Q: A tryptophan sits on a helix of the target, a fungal asymmetrical bis(5'-nucleosyl)-tetraphosphatase, where a nanobody is modelled against it.

The target sequence: MPKQLYFSKFPVGSQVFYRTKLSAAFVNLKPILPGHVLVIPQRAVPRLKDLTPSELTDLFTSVRKVQQVIEKVFSASASNIGIQDGVDAGQTVPHVHVHIIPRKKADFSENDLVYSELEKNEGNLASLYLTGNERYAGDERPPTSMRQAIPKDEDRKPRTLEEMEKEAQWLKGYFSEEQEKE

The starting nanobody: QVQLQESGGGLVQAGESLRLSCAASGGTSSTAIMGWFRQAPGKEREFVASIYVFGSTTYAMDFVKGRFTISRDNSKNTLYLQMNSLKPEDTAVYYCAAGRTPTRMDSAEEYDYWGQGTQVTVSS

How should I read the results?

A: Structures and binding changes alike are computed, with nothing measured in the lab. Numbering is sequential along each chain, not by an antibody scheme. That tryptophan is Trp170, and every swap is in the nanobody.

Q: In CDR2, Phe54 rests against the target's Lys166, Glu167 and Trp170, with a backbone hydrogen bond to Arg159. Is the F54W mutant predicted to bind more strongly?

A: No, it appears to bind far more weakly. No reliable pose emerges, perhaps because the larger indole fits poorly against this helix.

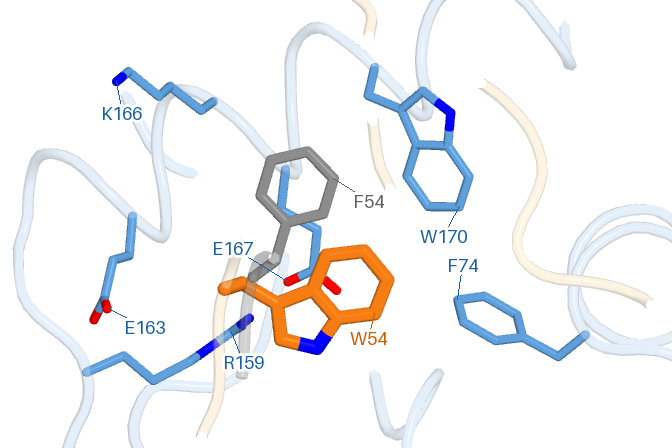
F54W laid onto the earlier pose, with the old side chain gray, the new one orange and target residues including Lys166, Glu167 and Trp170 blue. These views use one predicted model apiece and draw its polar contacts as dashes; the text goes by what most predictions agree on, which may be fewer bonds.

Q: Pro102 in CDR3 touches the target's Phe74 and Trp170. Tell me if P102Y compromises binding.

A: No, predicted binding is intact. Tyrosine keeps Phe74 and exchanges Trp170 for the target's Pro34, apparently an even trade. The lead is unchanged.

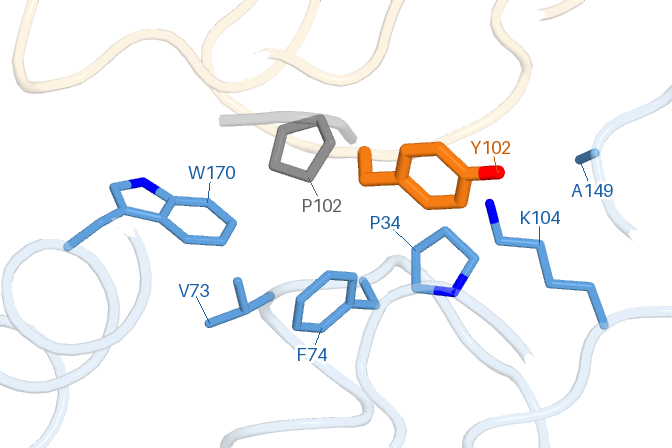
P102Y near the target's Pro34, Phe74 and Trp170.

Q: Tyr59 in CDR2 grazes the target's Met146. How does Y59H affect the favourability of binding?

A: It is essentially unaffected in the prediction. Histidine settles against Met146, seemingly adding too little to matter, so tyrosine stays.

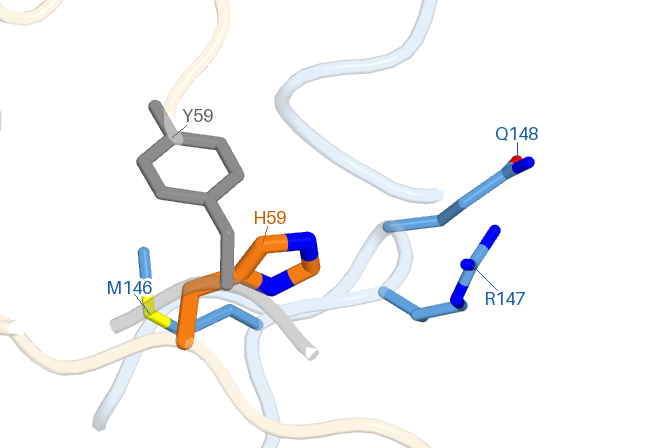
Y59H beside the target's Met146, Arg147 and Gln148.

Q: Tyr52 in CDR2 contacts the target's Phe74, Glu167 and Trp170, hydrogen-bonding to Glu167. Assess whether Y52P damages binding.

A: It does; predicted binding suffers badly, with no dependable pose. Proline lacks both the aromatic ring and the hydroxyl, and may also distort the loop.

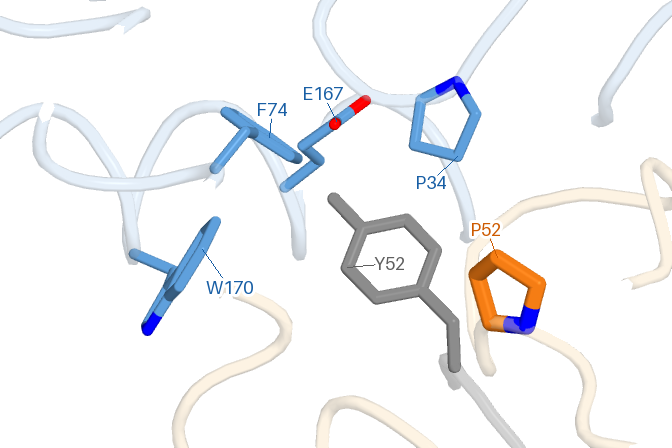
Y52P with the target's Phe74, Glu167 and Trp170.

Q: Thr57 in CDR2 leans on the target's Pro34. Verdict on T57W?

A: Predicted to be beneficial, making this the current lead. Tryptophan spreads across the target's Pro31, Leu33, Pro34, Thr144 and Met146. Its broad ring probably covers nonpolar loop surface that threonine cannot reach.

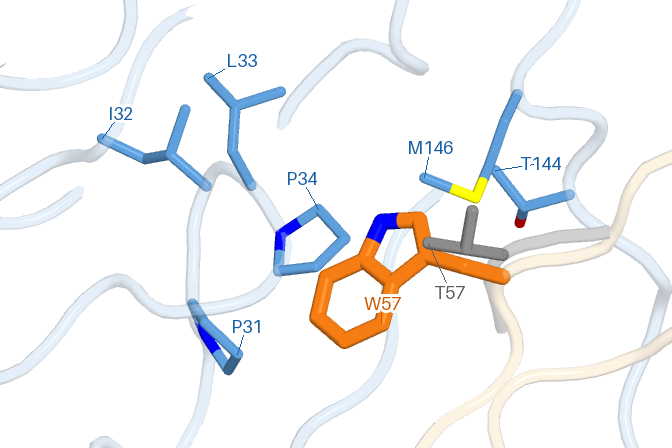
T57W among the target's Pro31, Leu33, Pro34, Thr144 and Met146.

Q: Thr58 in CDR2 touches the target's Pro143 and pairs backbones with Thr144 and Met146. Thr103 in CDR3 touches the target's Ser75. Is the T58L plus T103S mutant predicted to bind more strongly?

A: Yes, it appears to, and both swaps join the lead. Leu58 keeps the old contacts and adds the target's Ser145. Ser103 retains Ser75 and gains a backbone hydrogen bond to the target's Lys104. Either swap could be responsible.

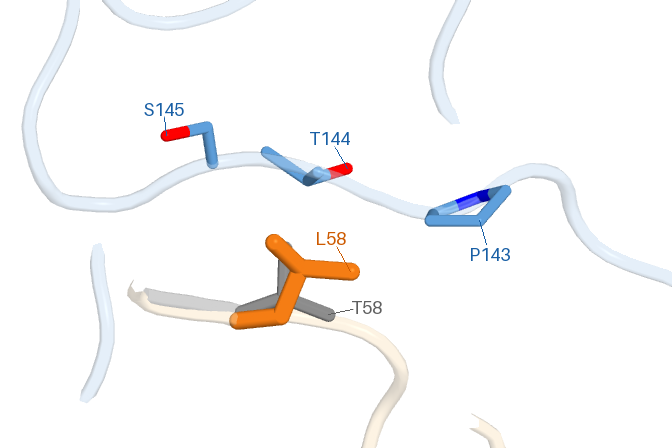
T58L beside the target's Pro143, Thr144 and Ser145.

Q: Ala32 in CDR1 sits against the target's Trp170. Tell me if A32F compromises binding.

A: Yes, predicted binding is severely compromised. Phenylalanine still touches Trp170, but the nanobody shifts. Its Tyr52 leaves Trp170, and its Ser56 and Trp57 lose the target's Thr144. The ring probably needs more room than exists here.

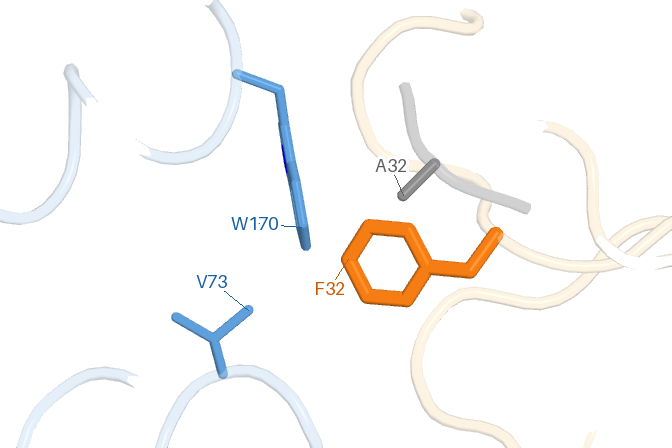
A32F near the target's Val73 and Trp170.

Q: Thr101 in CDR3 contacts the target's Tyr174. How does T101V affect the favourability of binding?

A: It goes up in the prediction, giving a new lead. The pose shifts, and valine meets the target's Phe74 while its backbone hydrogen-bonds to Ser75. Replacing a hydroxyl with a methyl plausibly suits that aromatic neighbour. The gain comes despite the nanobody's Tyr52 losing Trp170 and its Trp57 losing Thr144 and Met146.

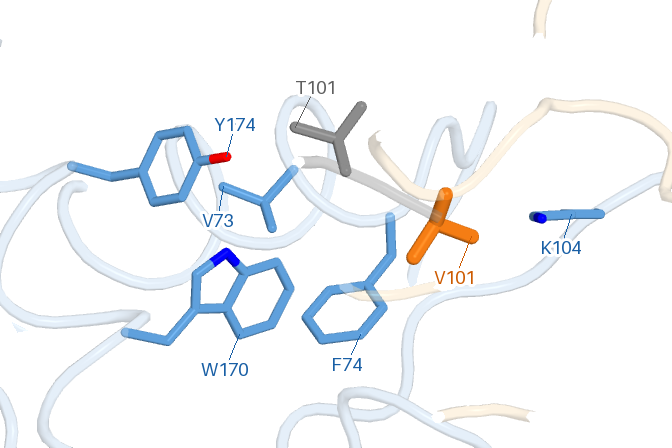
T101V with the target's Phe74, Trp170 and Tyr174.

Q: Leu58 lies on the target's Pro143 and hydrogen-bonds through its backbone to Thr144. Asp106 in CDR3 now only brushes the target's Met146. Assess whether L58G with D106I damages binding.

A: It does; predicted binding drops steeply. Gly58 merely grazes Met146, Ile106 makes no lasting contact, and the shifted pose costs Val101 its target contacts. Glycine may loosen the backbone pairing, though the two swaps cannot be judged separately.

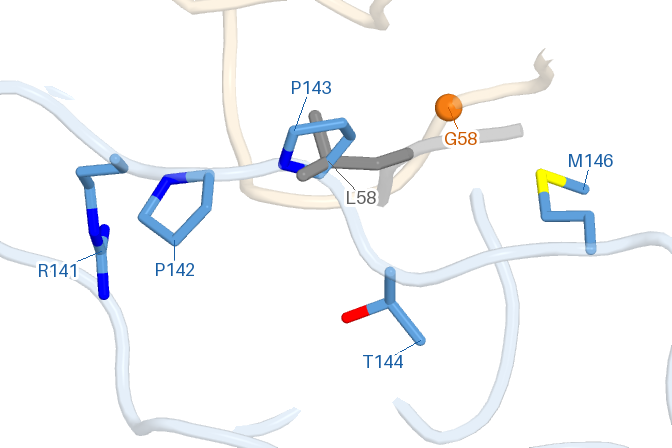
L58G beside the target's Pro143, Thr144 and Met146.

Q: Phe54 still rests on the target's Lys166, Glu167 and Trp170. Verdict on F54I?

A: Highly detrimental in the prediction, which finds no convincing pose. Isoleucine is hydrophobic but branched, so this spot seems to want a flat ring of phenylalanine's size.

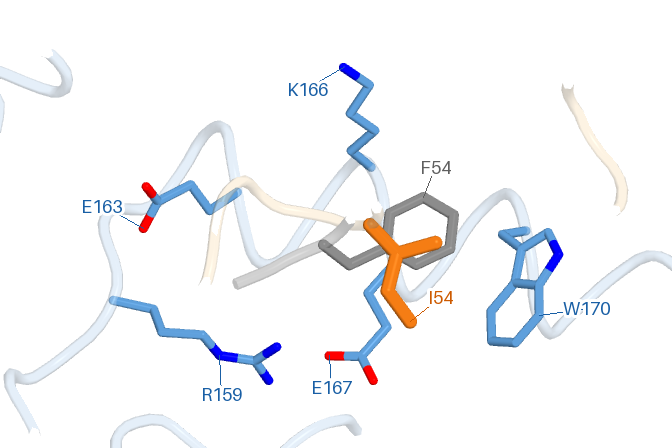
F54I with the target's Lys166, Glu167 and Trp170.

Q: In the current lead, Trp57 covers the target's Pro31, Ile32, Leu33, Pro34, Pro151 and Arg156. Is the W57T mutant predicted to bind more strongly?

A: No, it appears far weaker. Threonine only skims Arg156, the nanobody moves, and both Leu58's backbone pairing and Val101's contacts disappear. The indole probably helps hold the whole arrangement in place.

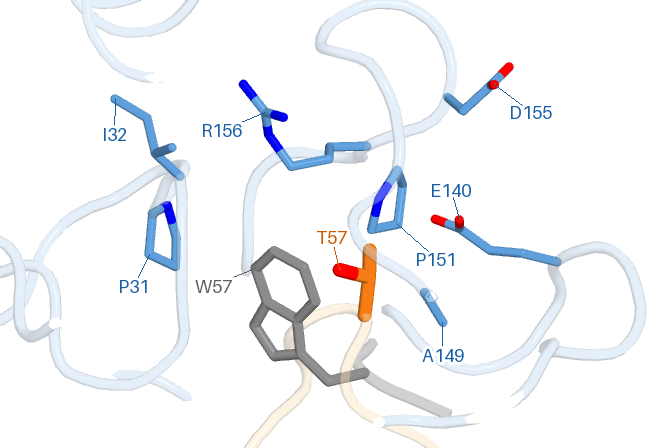
W57T near the target's Pro31, Ile32, Pro151 and Arg156.

Q: Phe54 sits on the target's Trp170 helix, and Trp57 on its Pro31 loop. Tell me if F54W with W57Y compromises binding.

A: Yes, predicted binding is compromised. Trp54 keeps phenylalanine's contacts, so tryptophan can be accommodated here. Tyr57 hydrogen-bonds to the backbone of the target's Pro31 but gives up Ile32 and Pro151, while Leu58 loses its pairing with Thr144. Reduced coverage may contribute, but F54W was also unfavourable alone in the starting design.

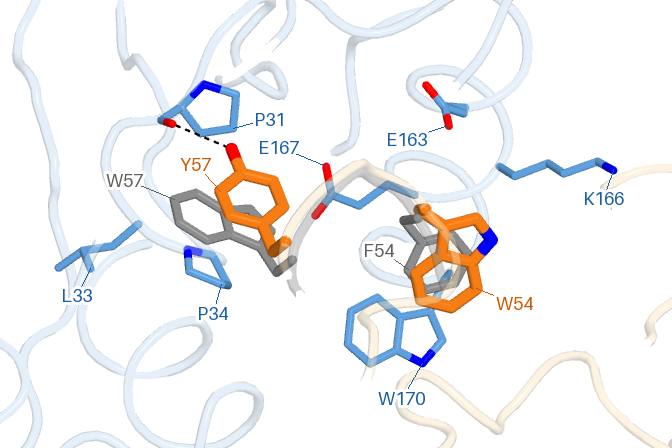
W57Y and F54W with the target's Pro31, Leu33, Pro34, Glu167 and Trp170.

Q: Ser103 now lightly touches the target's Ser75 and Lys104. How does S103N affect the favourability of binding?

A: It is predicted to stay about the same, so serine remains. Asparagine hydrogen-bonds to Ser75's backbone, and its own backbone bonds to Lys104. These bonds may simply replace ones made with water.

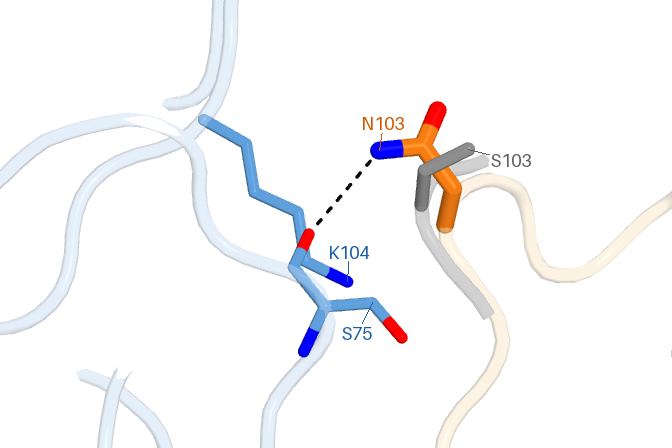
S103N beside the target's Ser75 and Lys104.

Q: Ala32 remains against the target's Trp170. Assess whether A32Y damages binding.

A: It does; predicted binding suffers heavily. Tyrosine touches and hydrogen-bonds to Trp170, but the pose moves and Leu58 unpairs from the target's Thr144. As with phenylalanine, bulk is the likely problem.

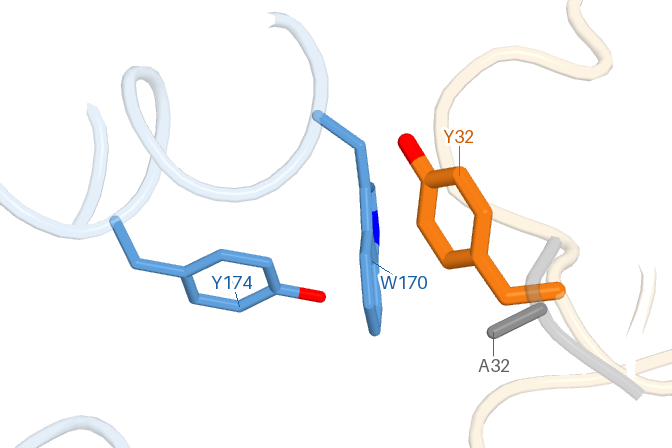
A32Y near the target's Trp170 and Tyr174.

Q: Gly55 in CDR2 makes glancing contact with the target's Arg159 and Glu163. Verdict on G55V?

A: Predicted to be very detrimental. Valine presses on Arg159, and the nanobody shifts, taking Trp57 off the target's Leu33 and Pro34 and unpairing Leu58 from Thr144. The loop may need glycine's small size or backbone freedom.

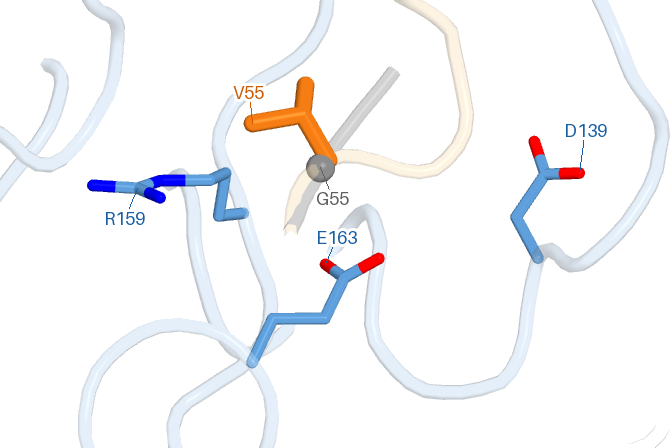
G55V near the target's Arg159 and Glu163.

Q: Which design comes out best?

A: The one carrying T57W, T58L, T101V and T103S. It is predicted to bind far better than the start, with moderate confidence in the modelled interface.

Its sequence: QVQLQESGGGLVQAGESLRLSCAASGGTSSTAIMGWFRQAPGKEREFVASIYVFGSWLYAMDFVKGRFTISRDNSKNTLYLQMNSLKPEDTAVYYCAAGRVPSRMDSAEEYDYWGQGTQVTVSS

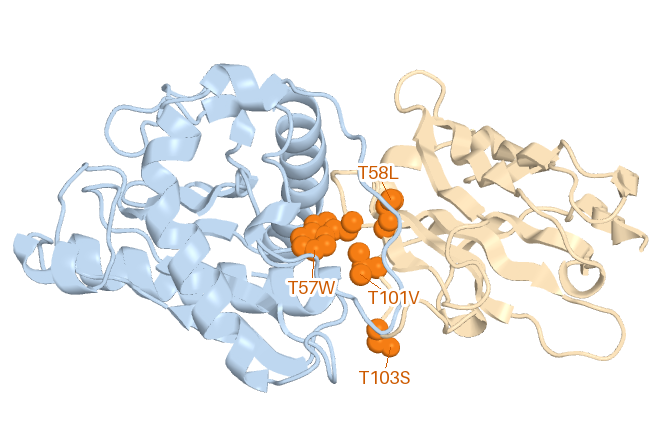
The final complex, with the target pale blue, the nanobody pale orange and side chains that differ from the start as orange spheres.

Q: What does this target want from a binder?

A: The predictions favor an aromatic CDR2: Tyr52 against the target's Phe74 and Glu167, Phe54 along the Trp170 helix, and Trp57 over the loop from Pro31 to Pro34. They also favor nonpolar Val101 beside the target's Phe74. Backbone bonds from the nanobody's Leu58 and Ala60 engage the target's Thr144 to Met146 stretch, though leucine's own benefit is never isolated.

Nanobody positions 59, 102 and 103 tolerate the alternatives tried, while Ala32 and Gly55 are best kept small. Avoid aromatic bulk at 32, proline at 52, isoleucine or tryptophan at 54, valine at 55 and a small side chain at 57. A new contact is a poor bargain in these predictions when it displaces CDR2 from the target's loops.